Biochemist: The target is a plasmid stabilization system protein from Cytophagia: MTKRATSSYSSIREYISNRFGETVARAFEQRVVDFLDLLENFPEIGSMEVPEKQIQGFQITKQTRVFYRIKGERIIILVFFDVRQDPKRKPK

The starting nanobody, numbered sequentially along its chain, is: EVQLVESGGGLVQTGDSLRLSCAASGSLSSFSMIAWFRQAPGKQRELVARVILGPNIEYADFAKVRFTISRDTAKQTVYLQMSSLRPEDTAVYYCAVWRRSTMYWGQGTQVTVSS

Computed backbone of the complex, before any changes:
Amino acid sequence: MTKRATSSYSSIREYISNRFGETVARAFEQRVVDFLDLLENFPEIGSMEVPEKQIQGFQITKQTRVFYRIKGERIIILVFFDVRQDPKRKPK
Amino acid sequence: EVQLVESGGGLVQTGDSLRLSCAASGSLSSFSMIAWFRQAPGKQRELVARVILGPNIEYADFAKVRFTISRDTAKQTVYLQMSSLRPEDTAVYYCAVWRRSTMYWGQGTQVTVSS
């Protein structure tokens, strides 16, 4: 994961933990783990968001979307975006 | 370690509706993907519908309007509601689930749609 991806992930997890408790935050963690397992085996599950940059997206929860790029067999996680934290921020 | 049992198949007429069921031996929440596939005689198995990480639902083009995947977490059961059935929907329908890099399959249930 990139620095931006790590930072955004941590911020969202902390928000979830503070607002909804540790059990919900752990469920979010497991969901991200499950997503990465799926993406490695089913790279077609995401949506092409920015075709010219080959940026794809996937809805992890109703509120959180992950953006990433697939280059050959590598998966580069770019950022996590959560509508509850900062709805005006957008991935680039 | 995961057992899936499909039911609800049978012989129906063109235009009929049919609901397939798939009973799972474990918690549905433990699977990161839950899917229905079908295979007609002499053809390759093809995706019908899948649920990916809960809220994400994907349908094959032929299924987008006529079929609905759903779940009952209390009964650990997955459903495929099929409507406006056509003869080309005739196939063995398979339930499948994904967990930790492994796909588990049911034995299938036959759906036959007569004209």

Every structure and every shift in binding here is computed, not measured.

In the binder, S32 of CDR1 rests on the target's D34 and L38, and I52 of CDR2 on its I45 and F58. Is S32G/I52P predicted to bind less well than the starting design?

Structural biologist: Yes, far less well, and no reliable pose emerges. Glycine removes a side chain and proline constrains the backbone, so either could be responsible. The starting design remains the parent, our best so far.

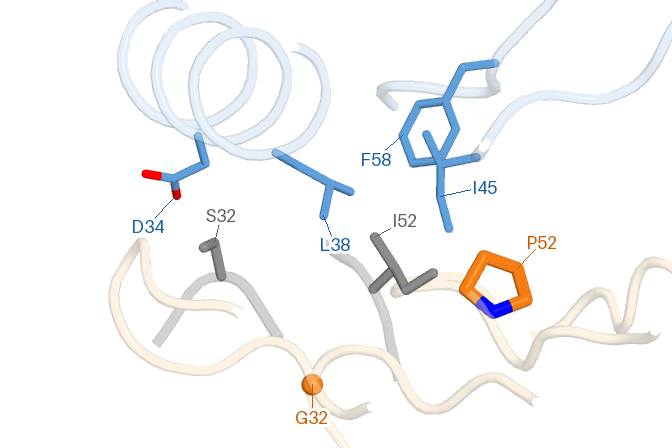
S32G/I52P near target D34, L38, I45 and F58, with old side chains gray, new ones orange and target residues blue. Dashes in these pictures mark polar contacts in a single prediction; the text goes by what most predictions agree on, which may be fewer bonds.

Biochemist: R100 in CDR3 only grazes the target's D37. Does R100Y reduce predicted binding?

Structural biologist: No, binding holds. Tyrosine just brushes target Q30 and D37, which suggests a peripheral position. The parent stays.

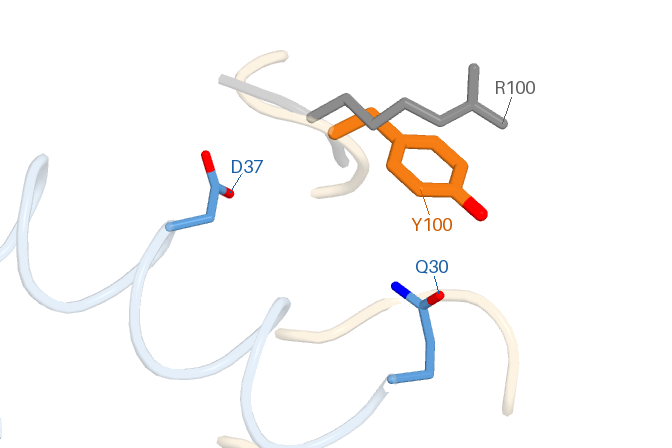
R100Y beside target Q30 and D37.

Biochemist: Binder L53 lies against target R31, D34, F35, L38 and F58, and its backbone hydrogen-bonds to R31. Comment on whether changing it along with I52, as I52D/L53Y, favours binding.

Structural biologist: The prediction strongly disfavours it, with no trustworthy pose. Burying aspartate against target I45 and F58 could be costly, but tyrosine may contribute too. Neither is kept.

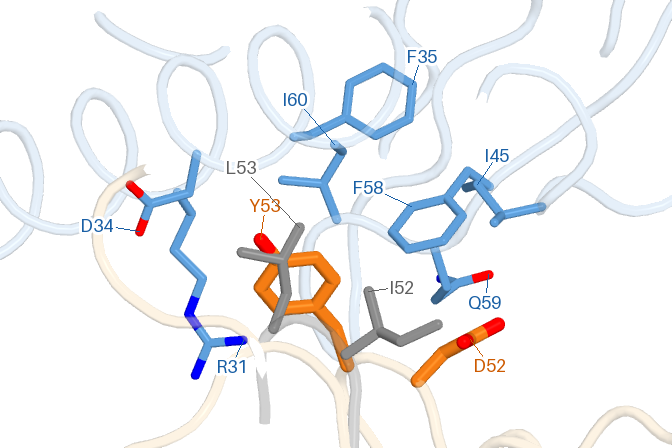
I52D/L53Y with target R31, F35, I45 and F58.

Biochemist: E58 in the binder's CDR2 has no lasting contact with the target. Is E58Q a stronger binder in the model?

Structural biologist: Yes, stronger, and it becomes the parent. Glutamine hydrogen-bonds to the backbone of target I45. Its amide can donate a hydrogen bond where glutamate cannot, and losing a negative charge near target E44 may also help.

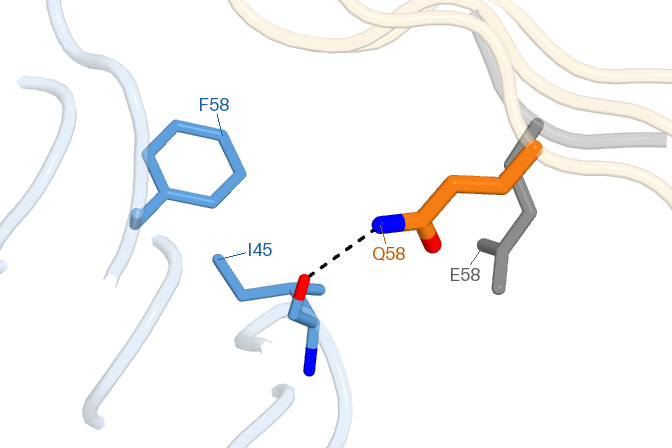
E58Q near target I45 and F58.

Biochemist: R50 in CDR2 forms a salt bridge with target E44. What outcome is expected for R50Y?

Structural biologist: Likely severely impaired relative to the parent, so it is dropped. The model finds no convincing pose, plausibly because tyrosine cannot replace the charge pairing.

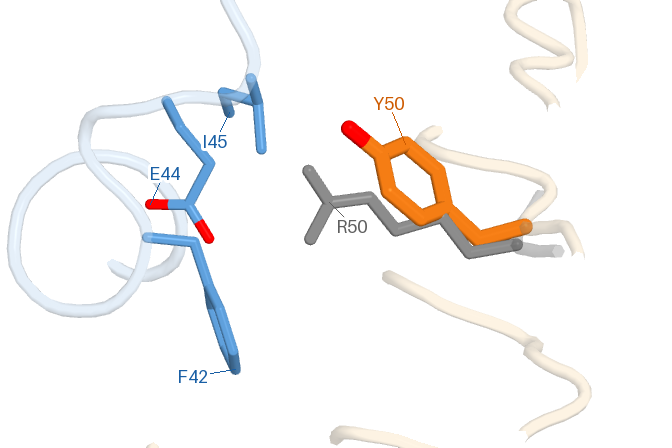
R50Y with target F42, E44 and I45.

Biochemist: P55 in CDR2 makes only glancing contact with target R31. Does P55V weaken predicted binding?

Structural biologist: No, it is essentially unchanged. Valine meets target T61 and binder L53 reaches target I60, but binder N56 loses its hydrogen bond to the target's Q59 backbone. These may cancel out, and the parent stays.

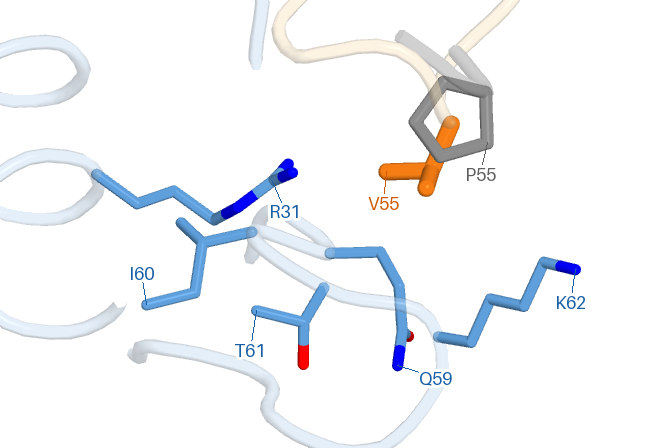
P55V near target R31 and T61.

Biochemist: At that same proline, does P55I bind less well than the parent in the model?

Structural biologist: No, it binds better and is carried forward. The neighbours gain and lose the same contacts as with valine, but isoleucine covers target Q59 as well as T61. That extra reach along the strand probably tips the balance.

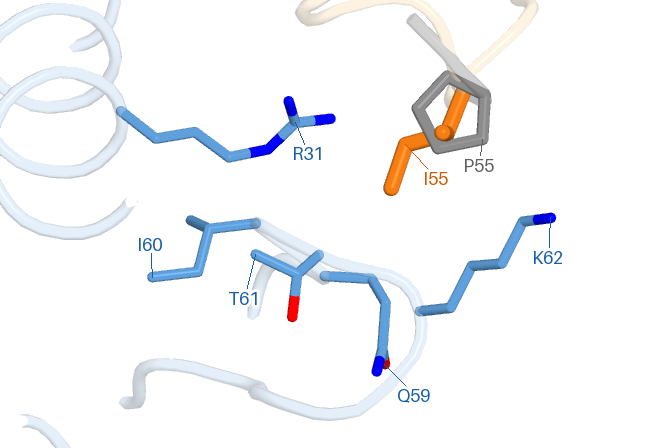
P55I with target Q59, I60 and T61.

Biochemist: W98 in CDR3 hydrogen-bonds to target D37 and sits against L38, N41 and F42, while binder I52 still touches target I45 and F58. Does I52Y/W98Y reduce predicted binding?

Structural biologist: Yes, it does, and the parent stays. Y52 adds target L38, and Y98 hydrogen-bonds to target D37 and N41. However, binder Q58 loses its hydrogen bond, and binder L53 and M103 lose target F35 and F42, respectively. Despite some gains nearby, the fit seems disturbed, and I can't say which tyrosine is responsible.

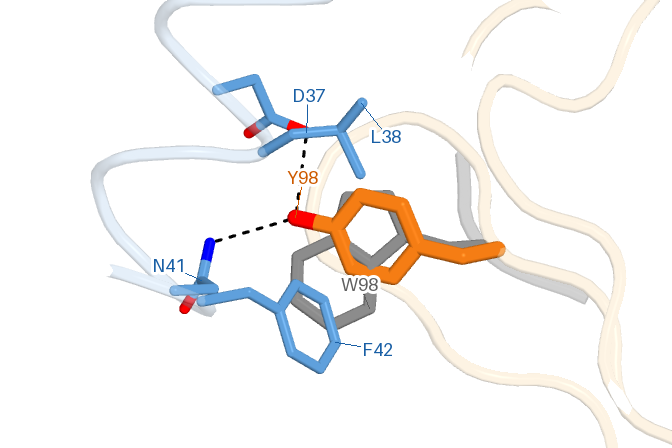
W98Y among target D37, L38, N41 and F42.

Biochemist: Binder I55 rests on target Q59 and T61. Is I55W computed to favour or disfavour binding?

Structural biologist: It disfavours binding and is dropped. Tryptophan keeps both contacts and adds target I60, including a hydrogen bond to its backbone. The contacts don't explain the loss.

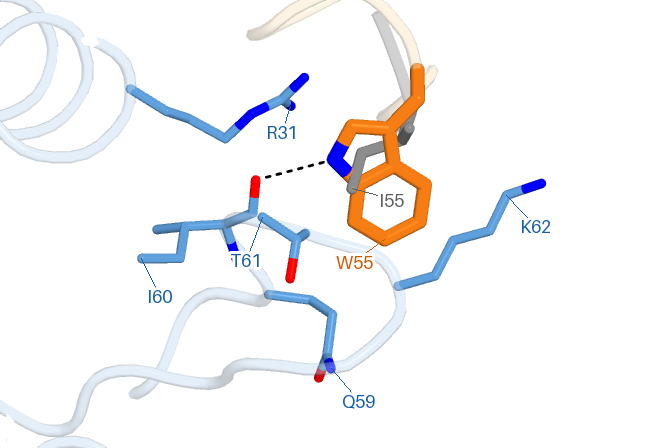
I55W along target Q59, I60 and T61.

Biochemist: In this parent, L53 nestles against target F35, L38 and I60, with its backbone bonded to R31. Is L53S predicted to be a stronger binder?

Structural biologist: No, weaker, so leucine stays. The backbone hydrogen bond survives, but the side-chain packing disappears. Serine is probably too small and polar for this hydrophobic patch, and small gains at binder M33 and N56 don't compensate.

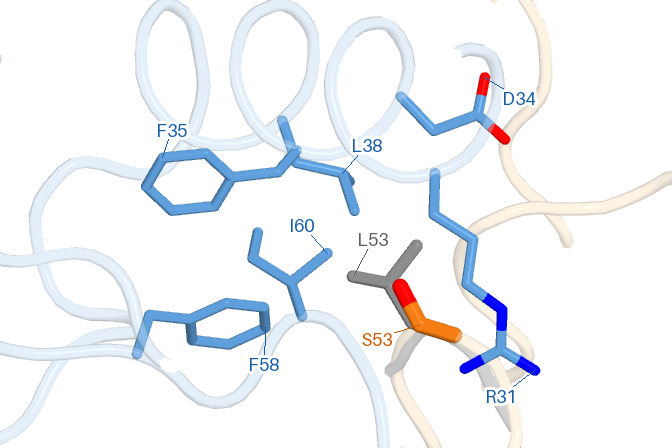
L53S facing target R31, F35, L38 and I60.

Biochemist: What is the expected outcome of L53N, at the same leucine?

Structural biologist: Likely impaired, and it isn't kept. Again only the backbone bond to target R31 remains. Asparagine is close to leucine in size, which suggests that nonpolar character matters here.

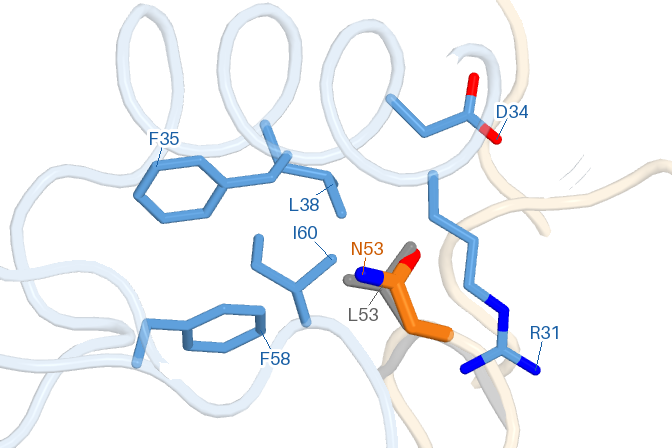
L53N facing target R31, F35, L38 and I60.

Biochemist: N56 in CDR2 leans on target F58. Does N56Y make a weaker binder in the prediction?

Structural biologist: Yes, weaker, so asparagine stays. Tyrosine touches target F58 and Q59, but binder L53 loses target I60, and binder I55 loses target Q59 and T61. The ring seems to push its neighbours off the strand.

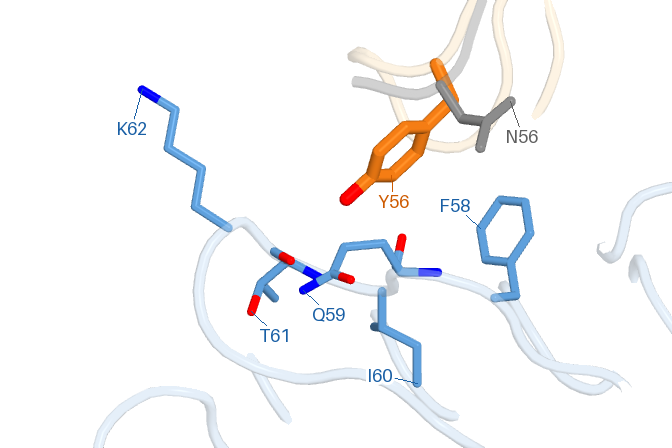
N56Y beside target F58, Q59, I60 and T61.

Biochemist: Binder R50 pairs with target E44, and binder R100 skims target Q30 and D37. Is R50E/R100N expected to bind less well than the parent?

Structural biologist: Yes, much less well, and it is set aside. E50 holds no stable contact, while N100 brushes target D37. Placing an acid opposite E44 is the likelier cause, though this design doesn't separate the changes.

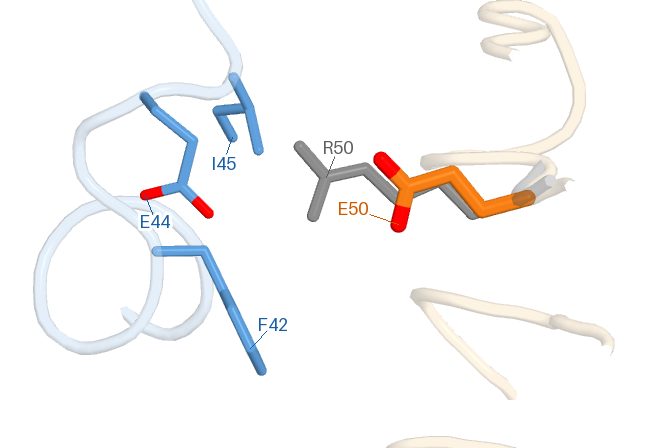
R50E with target F42, E44 and I45.

Biochemist: S101 in CDR3 hydrogen-bonds to target D37 through both backbone and side chain, and binder L53 still contacts target R31, F35, L38 and I60. Does L53F/S101G reduce predicted binding?

Structural biologist: No, it increases it, giving a new parent. F53 loses the backbone hydrogen bond but spreads across target R31, D34, F35, L38, F58 and I60. G101 keeps the backbone bond to D37, and binder S32 lets go of target D34. Fuller coverage of the hydrophobic patch is a plausible reason, but neither change appears alone.

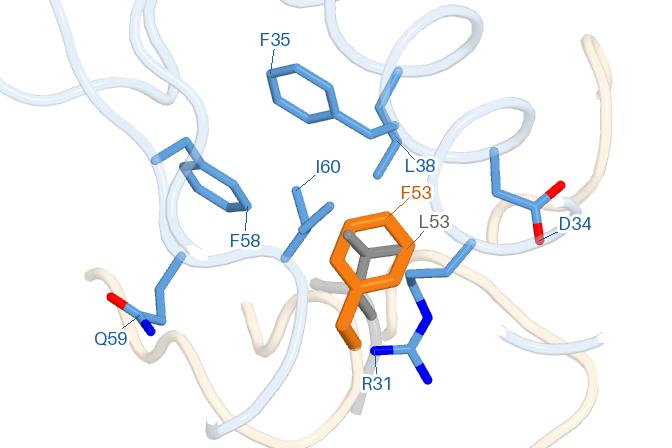
L53F among target R31, D34, F35, L38, F58 and I60.

Biochemist: Binder R50 still bridges to target E44. Does the model favour or disfavour R50V?

Structural biologist: It strongly disfavours it, so arginine stays. Valine makes no lasting contact, although binder M33 picks up target L38. Aromatic, acidic and aliphatic replacements all fare badly, pointing to the salt bridge as an anchor.

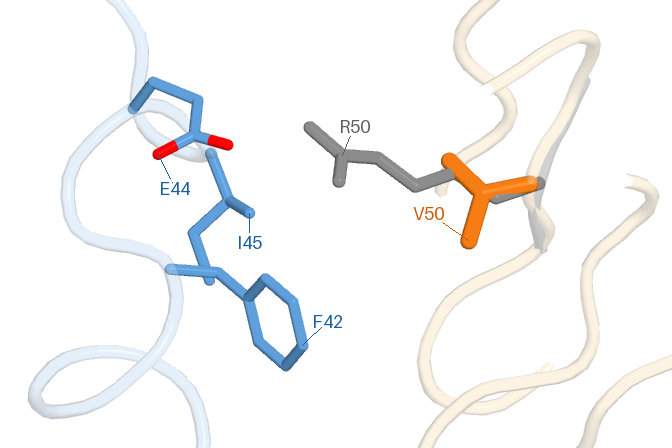
R50V with target F42, E44 and I45.

Biochemist: Binder G101 holds target D37 through its backbone. Is G101K computed to be a stronger binder?

Structural biologist: No, equivalent, and the parent stays. Lysine keeps that bond and adds a salt bridge to target E40. If the pair is exposed to water, it may be worth little.

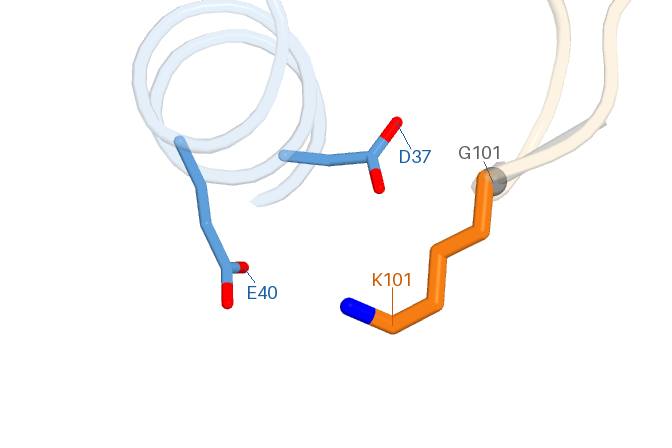
G101K with target D37 and E40.

Biochemist: Binder I55 now contacts target Q59, T61 and K62. What do you expect from I55L?

Structural biologist: Likely comparable to the parent, which keeps isoleucine. Leucine loses Q59 but retains T61 and K62, so a similarly sized aliphatic chain seems to suffice.

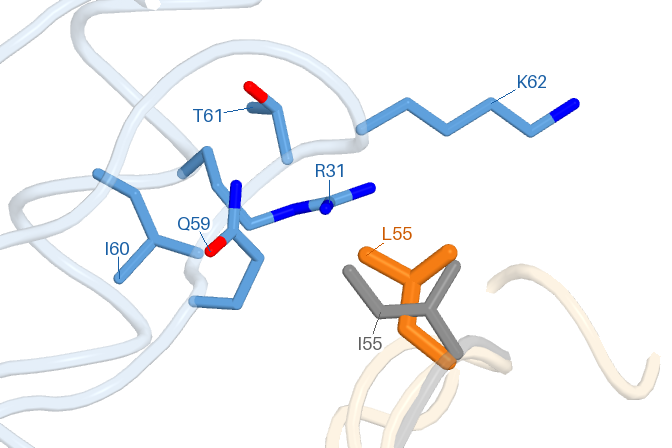
I55L near target Q59, T61 and K62.

Biochemist: Back at G101 and its backbone bond to target D37, does G101H weaken predicted binding?

Structural biologist: No, binding is about the same, and glycine stays. Histidine adds a side-chain hydrogen bond to D37 without clear benefit. The backbone bond, shared by every residue seen here, may be what counts.

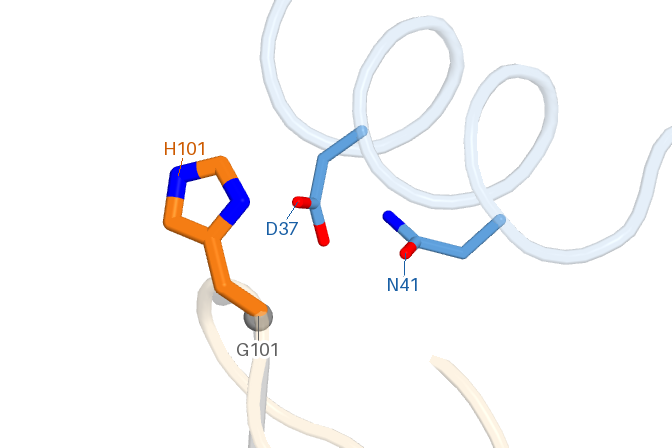
G101H near target D37 and N41.

Biochemist: In the current parent, R100 forms a salt bridge with target D34. Does R100T bind less well in the model?

Structural biologist: No, about as well, so the parent stands. Threonine gives up the bridge and only brushes target D37. Unlike the R50 bridge, this one appears dispensable.

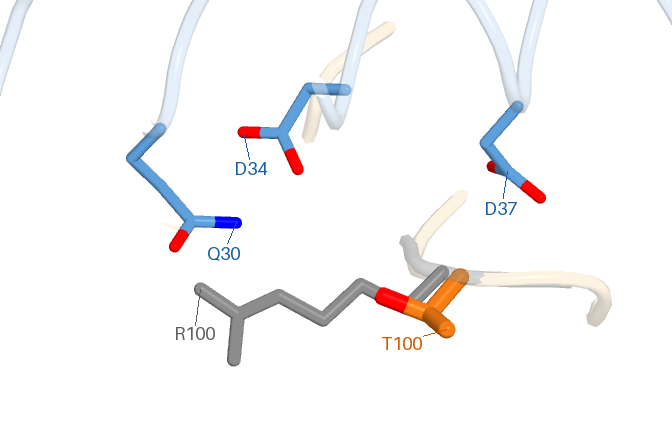
R100T near target Q30, D34 and D37.

Biochemist: Which design is best overall?

Structural biologist: The one carrying L53F/P55I/E58Q/S101G. It is predicted to bind far better than the start, although its modelled interface is only moderately certain.

Its sequence is: EVQLVESGGGLVQTGDSLRLSCAASGSLSSFSMIAWFRQAPGKQRELVARVIFGINIQYADFAKVRFTISRDTAKQTVYLQMSSLRPEDTAVYYCAVWRRGTMYWGQGTQVTVSS

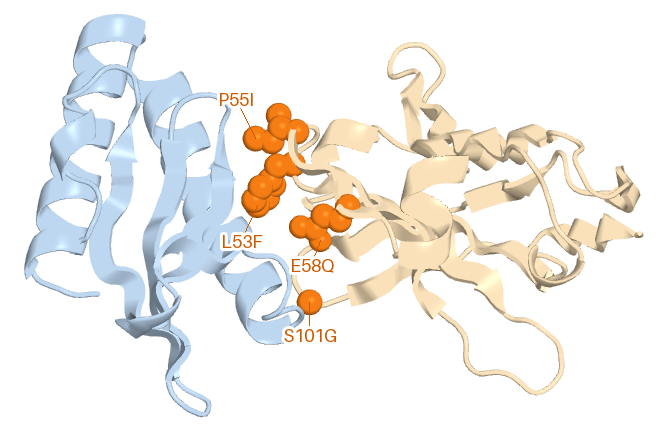
The whole final complex, with the target pale blue, the binder pale orange and side chains that differ from the start as orange spheres.

Biochemist: What does this target want from a binder?

Structural biologist: The predictions favour a CDR2 that combines a charge anchor with hydrophobic packing. That means arginine at 50 for target E44, and a large nonpolar residue at 53 against target F35, L38 and I60, with phenylalanine in the best design. They also favour isoleucine or leucine at 55 along the target's strand, a compact asparagine at 56, and glutamine at 58 for the backbone of target I45.

Binder I52 covers target I45 and F58, and binder W98 spans target D37, L38, N41 and F42. Both look worth keeping, though they only change in paired designs. Binder positions 100 and 101 tolerate varied side chains, with the backbone of 101 holding target D37 throughout.

The predictions argue against replacing R50, putting small polar residues at 53, or adding tryptophan at 55 or tyrosine at 56. An extra contact alone is no assurance of better predicted binding.